Antibody recognition of a DUF4926 domain-containing protein from Cyanophyceae

Target sequence: MSTSVTEAFTGTIEFLDLEGGVWVLTTDQGQHYALFRAPQELLIEGLGVTIQGSLKSDMMTAAQVGEVLEVQSFTTQTP

Starting antibody Fv: VH: QVQLVQSGAEVKKPGASVKVSCKAFGYTFTRHLMHWVRQAPGQGLEWVGWIVLVSDDTNYAQKFQGRVTMTRDTSISTAYMELSRLRSDDTAVYYCARGHMSNLAADIWGQGTMVTVSS VL: DIQMTQSPSSVSASVGDRVTIACRASESVGLDLNWYQQRPGKAPQLLIYAASTLQSGVPSRFSGSGSGTDFTLTINSLQPEDFATYYCQQTRGPTLTFGGGTKLEIK

The two are predicted to dock like this:
Amino acid sequence: MSTSVTEAFTGTIEFLDLEGGVWVLTTDQGQHYALFRAPQELLIEGLGVTIQGSLKSDMMTAAQVGEVLEVQSFTTQTP
Amino acid sequence: QVQLVQSGAEVKKPGASVKVSCKAFGYTFTRHLMHWVRQAPGQGLEWVGWIVLVSDDTNYAQKFQGRVTMTRDTSISTAYMELSRLRSDDTAVYYCARGHMSNLAADIWGQGTMVTVSS
Amino acid sequence: DIQMTQSPSSVSASVGDRVTIACRASESVGLDLNWYQQRPGKAPQLLIYAASTLQSGVPSRFSGSGSGTDFTLTINSLQPEDFATYYCQQTRGPTLTFGGGTKLEIK
């Protein structure tokens, strides 16, 4: 069992039209991180953010869009 | 058709345990989490906990810590809630509800399972 | 745990009325607030998530507002099928507590 490490992840919030919908953070490199336990303030399509969170590698197959990122906190990028 | 179908009513004595099942139909079971919520007769809703179905990660309400266990069998798309050391104030309808992984919203509910605890 | 207080505990109203139900959290929950409807003898149904977003299939006469600690569910032009009990629930956690419910009776 891997130990969770809190890291920073920067990108844009998107909603992908998959079964039931999937909220993701998309980096400028095109990487998707599926969001888990996100505060509702974060779940705004197009929002630029830095998320403090940890990767949940044991949940990756559920997301089918990339690694699962458990959200701990976030800050918005300046407009 | 998306639905959750729960096991039938149970009558138990104080001190016993009960295990309620919740079978999912019509969607990919492991892409969600499952909430368990109970409602005593004539009372409001009380959240018991959730389980992430792909990994079995759980989160229980504080008052149920040490008495509740949530499990699942992904091969038959079924979630379980077991409550031990039952007492009369555990008498309630127990619901399972599908939760969204990102925002935790419970959008599909089972029909409920009545658990009666009487001496 | 975050306590959720609903008011009123019950209300009687007529078809066509505008009804407002309040929900207050003991500490800020941001927008992590859902509303559920439970008709007699039935399982709850999701009405609103993220404080103000209508679930698919929910009639537009339902609306939600608020953030932080104070939230409101509004039913415009009450219909006979709206006879139910309404619950708020916060999802900020770690325990996802419900309000005590508001029973809506139609005269």
């Amino acid at each position: 069992m891997s130990t969770s490490v809190t890291e920073a992840f920067t990108g844009t919030i998107e909603f992908l039209d998959l079964e039931g919908g999937v909220w993701v953070l998309t980096t400028d490199q095109g990487q998707h991180y599926a969001l888990f336990r996100a505060p509702q303030e974060l779940l705004i399509e197009g929002l630029g953010v830095t998320i403090q969170g940890s990767l949940k590698s044991d949940m990756m197959t559920a997301a089918q869009v990339g690694e699962v990122l458990e959200v701990q906190s976030f800050t918005t990028q300046t407009p | 058709q998306v639905q959750l179908v729960q096991s039938g009513a149970e009558v138990k004595k104080p001190g016993a345990s009960v295990k309620v099942s919740c079978k999912a139909f019509g969607y990919t079971f492991t892409r969600h989490l499952m909430h368990w919520v109970r409602q005593a007769p004539g009372q409001g809703l009380e959240w018991v906990g959730w389980i992430v179905l792909v990994s079995d990660d759980t989160n229980y309400a504080q008052k149920f810590q040490g008495r509740v266990t949530m499990t699942r069998d992904t091969s038959i798309s079924t979630a379980y809630m077991e409550l031990s050391r039952l007492r009369s104030d555990d008498t309630a309808v127990y619901y399972c509800a599908r939760g969204h992984m990102s925002n935790l919203a419970a959008d599909i509910w089972g029909q409920g399972t009545m658990v009666t605890v009487s001496s | 745990d975050i306590q959720m207080t609903q008011s009123p505990s019950s209300v009687s109203a007529s078809v066509g009325d505008r009804v407002t139900i309040a929900c207050r959290a003991s500490e800020s929950v941001g927008l992590d607030l859902n509303w559920y409807q439970q008709r007699p003898g039935k399982a709850p149904q999701l009405l609103i998530y993220a404080a103000s977003t209508l679930q698919s299939g929910v009639p537009s006469r339902f609306s939600g507002s608020g953030s932080g600690t104070d939230f409101t569910l509004t039913i415009n032009s009450l219909q006979p099928e709206d006879f139910a009990t309404y619950y708020c629930q916060q999802t900020r956690g770690p325990t996802l507590t419900f309000g005590g419910g508001t029973k809506l009776e139609i005269k």

The site combined an acidic loop position, Glu19, with a stretch running from Phe36 and Arg37 to the helical Gln40 and Glu41, and with a helical segment bearing Asp58, Met59 and Ala62. Antibody residues are marked HC for the heavy chain or LC for the light chain and are numbered sequentially along each; unmarked residues belong to the target. All structures and binding outcomes described here came from computation, and none from experiment. Each step was compared with the working design, the best one found up to that point.

Step 1. The mutation HC S102G removed the side chain of a CDR-H3 serine that rested against Trp23, hydrogen-bonded to the backbone of Leu35, and paired its own backbone with those of Arg37 and Ala38. The variant was a poorer predicted binder and was set aside. It could not be placed reliably on the target, but glycine may have loosened a loop that needed to hold its shape for backbone pairing.

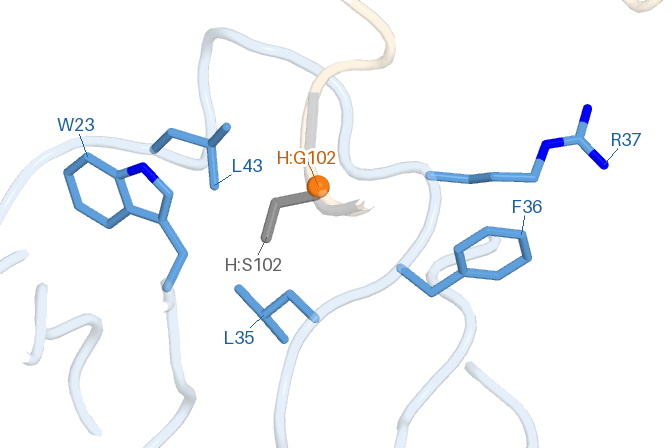
HC S102G is shown with the old side chain in gray, the new residue in orange, and target Trp23, Leu35, Phe36 and Arg37 in blue. Here and below, any dashes link polar atoms that lie close in one sampled model; the text follows the consensus of the predictions, so the two can differ.

Step 2. HC L104V shortened a CDR-H3 leucine lying against Arg37, while LC D32R reversed the charge of a CDR-L1 aspartate that hydrogen-bonded to the Gln40 backbone near Glu41. Together they were predicted to weaken binding greatly, and neither was kept. The modelled arrangement was too uncertain to assign new contacts. Arginine might have seemed a natural partner for Glu41, but its bulk, the loss of the aspartate's hydrogen bond or reduced cover for Arg37 could have outweighed any attraction.

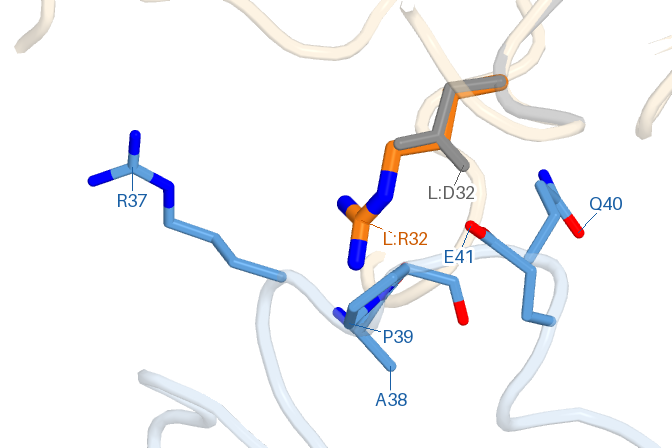
LC D32R is shown near target Gln40 and Glu41, with the variant superimposed on the earlier design's pose.

Step 3. HC V54W enlarged a CDR-H2 valine seated on Met59 and Ala62, and HC H100T replaced a CDR-H3 histidine that only grazed Gly20, Gly21 and Trp23. This variant was expected to be a much weaker binder and was dropped. No dependable model of its complex emerged. Tryptophan may have been too large for the space beside the helix, although the threonine could also have been responsible.

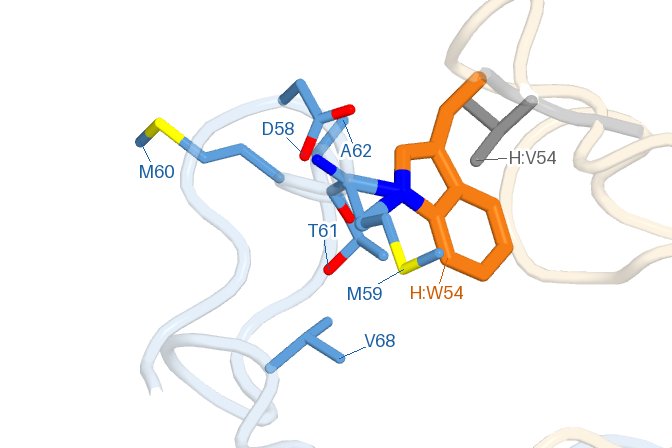
HC V54W is shown with the target segment from Asp58 to Ala62.

Step 4. HC R31M exchanged a CDR-H1 arginine that made only glancing contact with Leu18, Glu19, Val22 and the stretch from Ala62 to Gln64. The mutation was predicted to strengthen binding greatly and entered the working design. Methionine settled against Glu19, and elsewhere the backbone of LC Pro94 gained a hydrogen bond to Arg37. The arginine had formed no salt bridge with Glu19, so a flexible, neutral chain probably offered closer packing without the cost of stripping water from a charge.

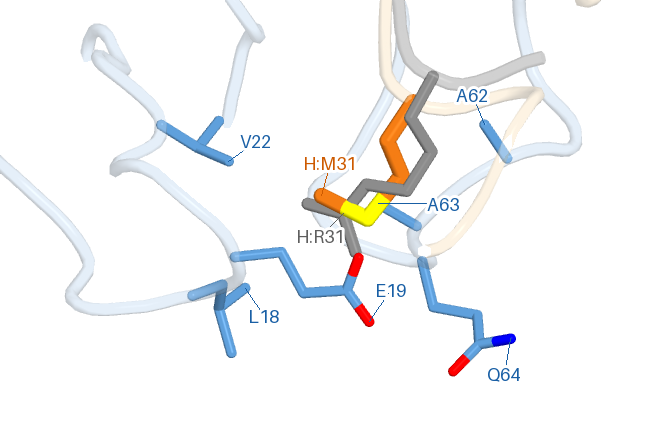
HC R31M is shown among target Leu18, Glu19, Val22 and Ala62 to Gln64.

Step 5. HC D57H altered a CDR-H2 aspartate that, in the new working design, formed a salt bridge with Lys56, touched Met59 and lay near the like-charged Asp58. The result was a far poorer predicted binder, so the aspartate stayed. Histidine hydrogen-bonded to Asp58 and packed against it and Met59, and new contacts appeared at Gln40 and Leu43. However, the salt bridge vanished, HC Ser55 left Asp58, and the backbones of LC Gly93 and LC Pro94 released Arg37. Those losses apparently mattered more than relief of the repulsion.

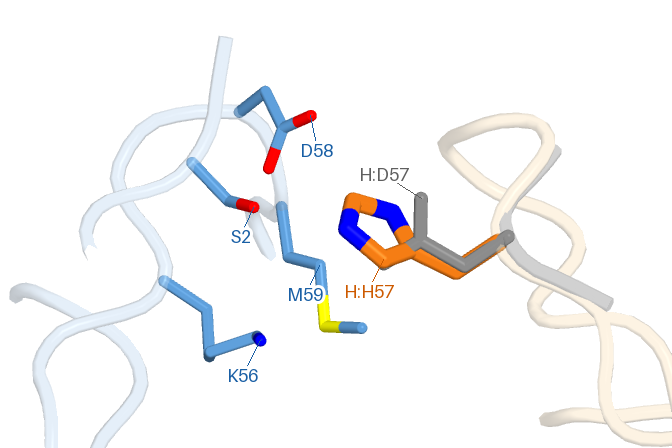
HC D57H is shown beside target Lys56, Asp58 and Met59.

Step 6. HC V54L lengthened the valine on Met59 and Ala62, and HC N103D put a charge on a CDR-H3 position that lightly brushed Ala38, Gln40 and Leu43. The pair was predicted to be very harmful and was discarded. Leucine lay on Met60 and Thr61 instead, while the aspartate met Gln40 and hydrogen-bonded to it. Hydrogen bonds were lost between HC His100 and Gly21, HC Ser102 and Leu35, and LC Gly93 and Arg37, suggesting that one or both mutations had shifted the wider interface.

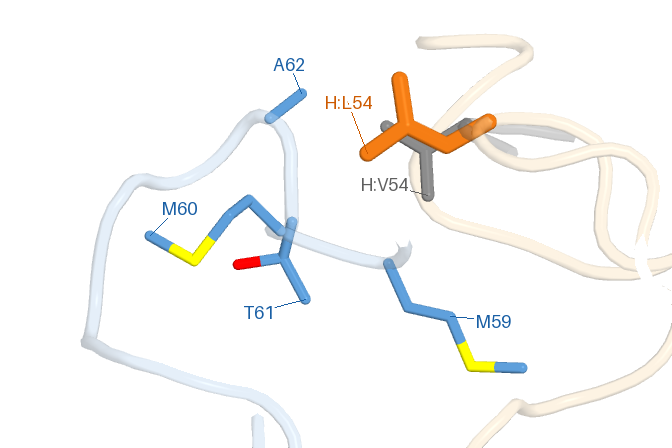
HC V54L is shown with target Met59, Met60, Thr61 and Ala62.

Step 7. HC H32F, HC H100F and LC P94E were made together. HC His32 in CDR-H1 had scarcely reached Glu19, HC His100 had hydrogen-bonded to the Gly21 backbone, and LC Pro94 in CDR-L3 had held Arg37 through its main chain. The combination was a better predicted binder and became the working design. HC Phe32 lay against Glu19 and HC Phe100 against Gly20, while LC Glu94 preserved the backbone bond to Arg37. Glycine leaves the main chain exposed to a flat ring, and such packing may have repaid the lost hydrogen bonds to Gly21 and, from HC Ser102, to Leu35. No single mutation could be credited.

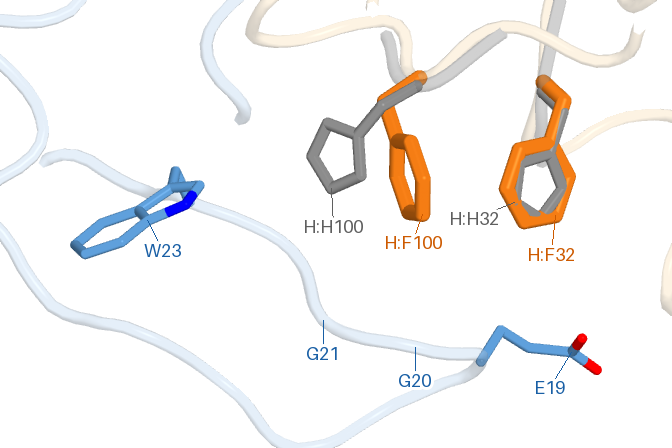
HC H100F and HC H32F are shown with target Glu19, Gly20, Gly21 and Trp23.

Step 8. LC L96F placed a ring at a CDR-L3 position where leucine had no lasting contact with the target. It was predicted to weaken binding and was not retained. Phenylalanine made no persistent contact either, so the contacts did not explain the result.

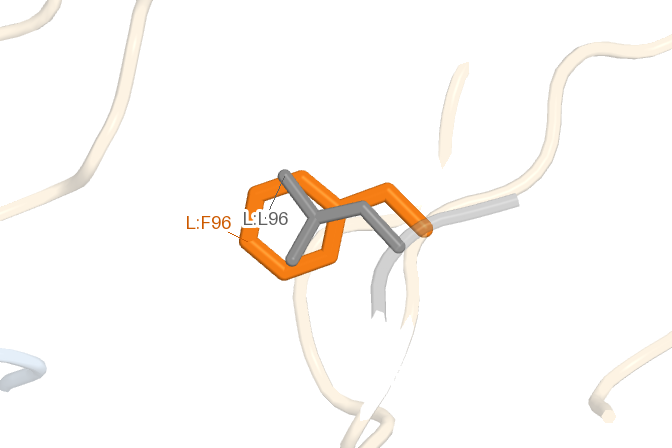
LC L96F is shown with no target residue near enough to draw.

Step 9. HC V54I, at the valine now resting on Met59 alone, was combined with LC L96F, at the leucine that stood clear of the target. The variant was expected to be a weaker binder, and the working design stood. Isoleucine kept the Met59 contact and phenylalanine remained out of reach, but LC Glu94 lost its backbone bond to Arg37. Since LC L96F had been unfavorable alone, it could have accounted for the decline.

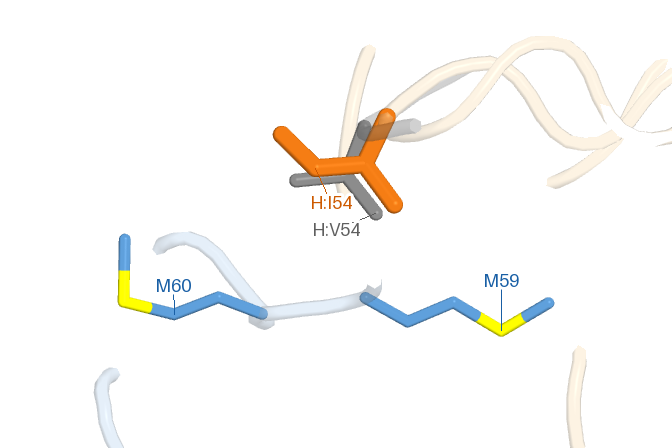
HC V54I is shown next to target Met59 and Met60.

Step 10. HC D57E extended the aspartate, which in this working design touched Met59 and sat near Asp58 without bridging to Lys56. The mutation was predicted to be harmless but offered no clear gain, and it was not adopted. Glutamate formed the salt bridge with Lys56 and still touched Met59, yet it lay near both Asp58 and Glu70, and HC Phe32 slipped off Glu19. The gains and costs plausibly cancelled.

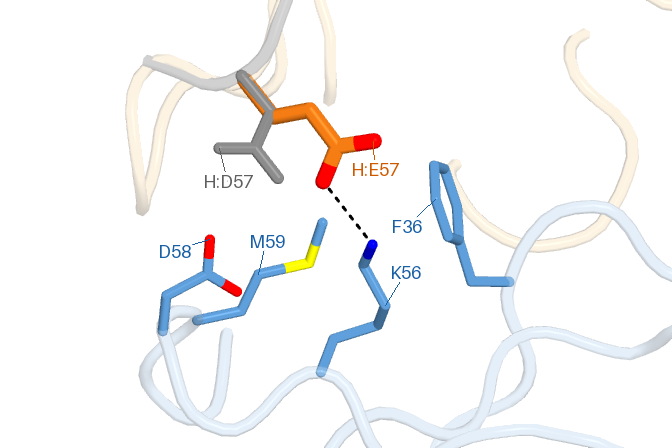
HC D57E is shown with target Phe36, Lys56, Asp58 and Met59.

Step 11. HC V54I, HC D57E and LC L96F jointly changed the valine on Met59, the aspartate beside Asp58 and Met59, and the leucine outside the interface. A poorer predicted binder resulted, and it was rejected. Both HC residues touched Met59, and the glutamate again reached Lys56, but LC Gly93 lost its backbone bond to Arg37. LC L96F, shared with steps 8 and 9, was the likeliest cause, perhaps through an indirect effect on loop shape.

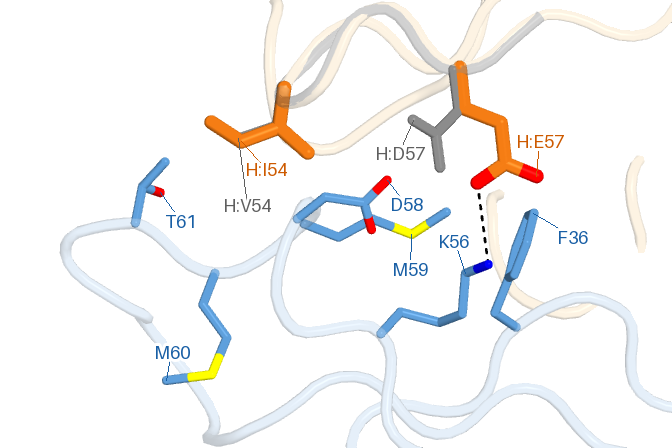
HC D57E and HC V54I are shown with target Phe36, Lys56 and Asp58 to Thr61.

Step 12. HC Y27K introduced a positive charge in place of a CDR-H1 tyrosine at the very edge of Glu19. The change was predicted to be harmful, and tyrosine was kept. Lysine found no stable partner, HC Thr28 lost its backbone and side-chain hydrogen bonds to Glu19, and HC Phe32 also parted from that residue. The tyrosine had probably supported the loop conformation that presented its neighbors to the target.

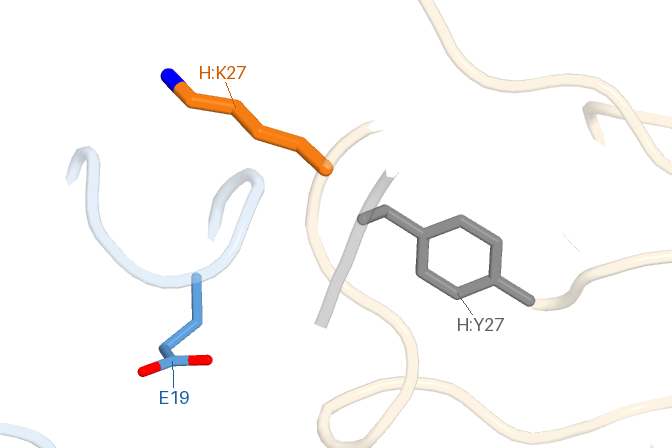
HC Y27K is shown with target Glu19.

Step 13. LC T95P put proline in place of a CDR-L3 threonine that made no sustained target contact. Predicted binding was essentially unchanged, and the working design remained as it was. Proline also stayed off the target, but Arg37 traded its hydrogen bonds with the LC Gly93 and LC Glu94 backbones for a salt bridge with LC Glu94. The exchange appeared to be about even.

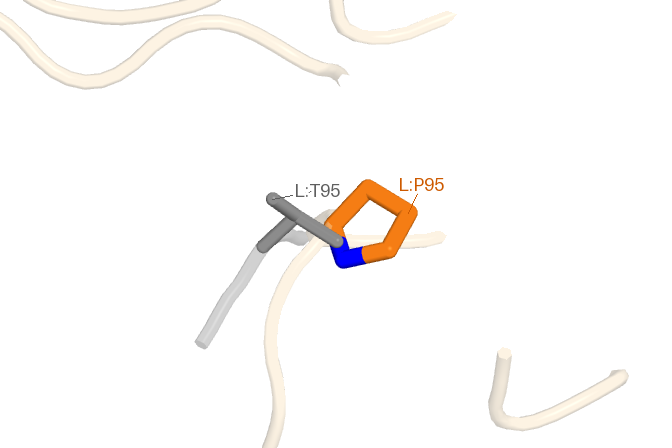
LC T95P is shown without target residues, none being close enough to draw.

Step 14. HC D57E, at the aspartate by Asp58 and Met59, was paired with LC T95P, at the threonine away from the target. The pair was predicted to be neutral and was not carried forward. HC Glu57 bridged to Lys56 near Asp58 and Glu70, and Arg37 again swapped its CDR-L3 backbone bonds for the salt bridge. Each trade seemed to remain as balanced as it had been alone.

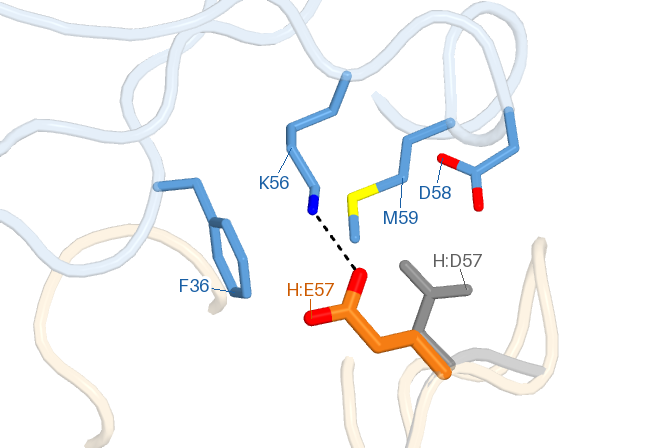
HC D57E is shown near target Lys56, Asp58, Met59 and Phe36.

Step 15. HC M31F and HC V54F substituted aromatic rings for the methionine on Glu19 and the valine on Met59. These mutations were predicted to weaken binding, and both were left behind. HC Phe31 reached Thr61 and Ala62 as well as Glu19, and HC Phe54 covered Met59 and Met60. The broader contact did not explain the decline, though rigid rings may have crowded the same helical segment.

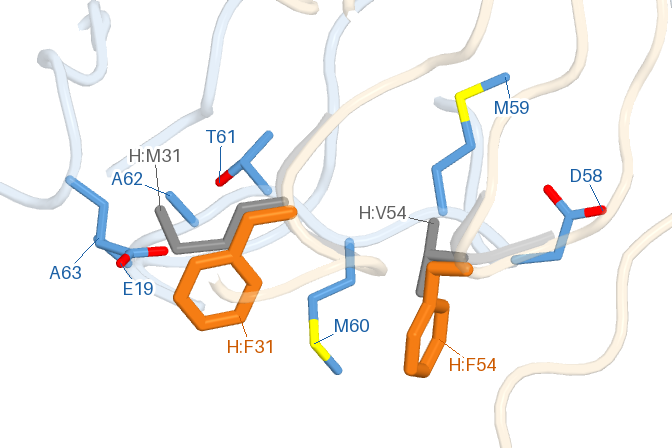
HC M31F and HC V54F are shown with target Glu19 and Asp58 to Ala63.

Step 16. HC D57E, again at the aspartate touching Met59 near Asp58, was joined by HC A105V, at a CDR-H3 alanine with no regular target contact. The variant was expected to be a stronger binder and became the working design. Glutamate bridged to Lys56, lay near Asp58 and Glu70, and no longer rested on Met59. Valine only skimmed Gln40, but nearby HC Asn103 gained contact with Leu43. Because HC D57E alone had been neutral, the valine probably made the difference, perhaps by adjusting CDR-H3, although it may have needed the glutamate to do so.

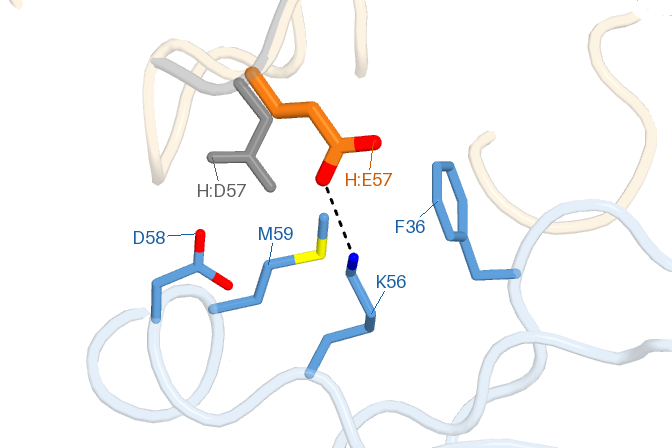
HC D57E is shown alongside target Phe36, Lys56, Asp58 and Met59.

The design from step 16 was the best overall. It carried HC R31M, HC H32F, HC D57E, HC H100F, HC A105V and LC P94E, and it was a far better predicted binder than the starting antibody, with a confidently modelled interface.

Final design: VH: QVQLVQSGAEVKKPGASVKVSCKAFGYTFTMFLMHWVRQAPGQGLEWVGWIVLVSDETNYAQKFQGRVTMTRDTSISTAYMELSRLRSDDTAVYYCARGFMSNLVADIWGQGTMVTVSS VL: DIQMTQSPSSVSASVGDRVTIACRASESVGLDLNWYQQRPGKAPQLLIYAASTLQSGVPSRFSGSGSGTDFTLTINSLQPEDFATYYCQQTRGETLTFGGGTKLEIK

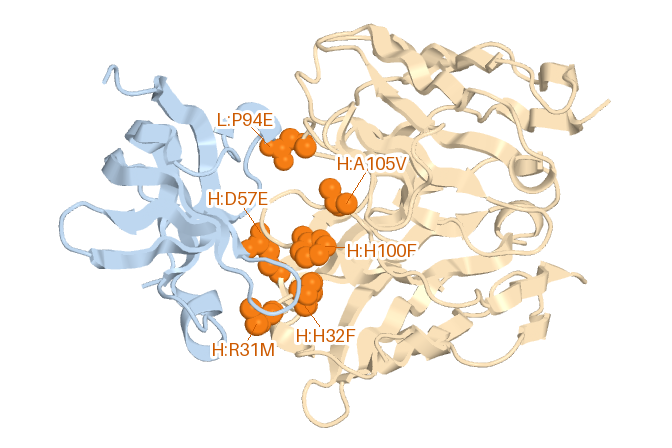
The final complex is shown with the target in pale blue, the antibody in pale orange, and side chains that differ from the start as orange spheres.

The predictions favored a binder anchored on Phe36, Arg37 and Ala38. HC Met101 and HC Ser102 paired with the target backbone there, HC Trp50 and HC Val52 supplied nonpolar packing, and the main chain of LC Gly93 and LC Glu94 held Arg37, for which a salt bridge served about as well. Next to this core, HC Asn103, LC Leu31, LC Asp32 and LC Ala50 engaged the stretch from Gln40 to Leu43, and LC Arg92 offered a positive charge to Glu41.

Around Glu19 and Gly20, the predictions favored neutral packing residues over positive charges: methionine at HC 31 and, as part of a joint change, phenylalanines at HC 32 and HC 100, with HC Thr28 providing hydrogen bonds and HC Tyr27 left in place. Near Met59 they favored an acid at HC 57, within reach of Lys56, and a compact valine at HC 54. Every variant with a larger residue at HC 54 fared worse, although each also carried another mutation. The models argued against glycine at HC 102, histidine at HC 57, lysine at HC 27, phenylalanine at LC 96, and the pairing of HC L104V with LC D32R. Positions with little or no target contact, including HC 27, LC 96 and probably HC 105, still mattered to predicted binding, most plausibly because they shaped the loops that made the contacts.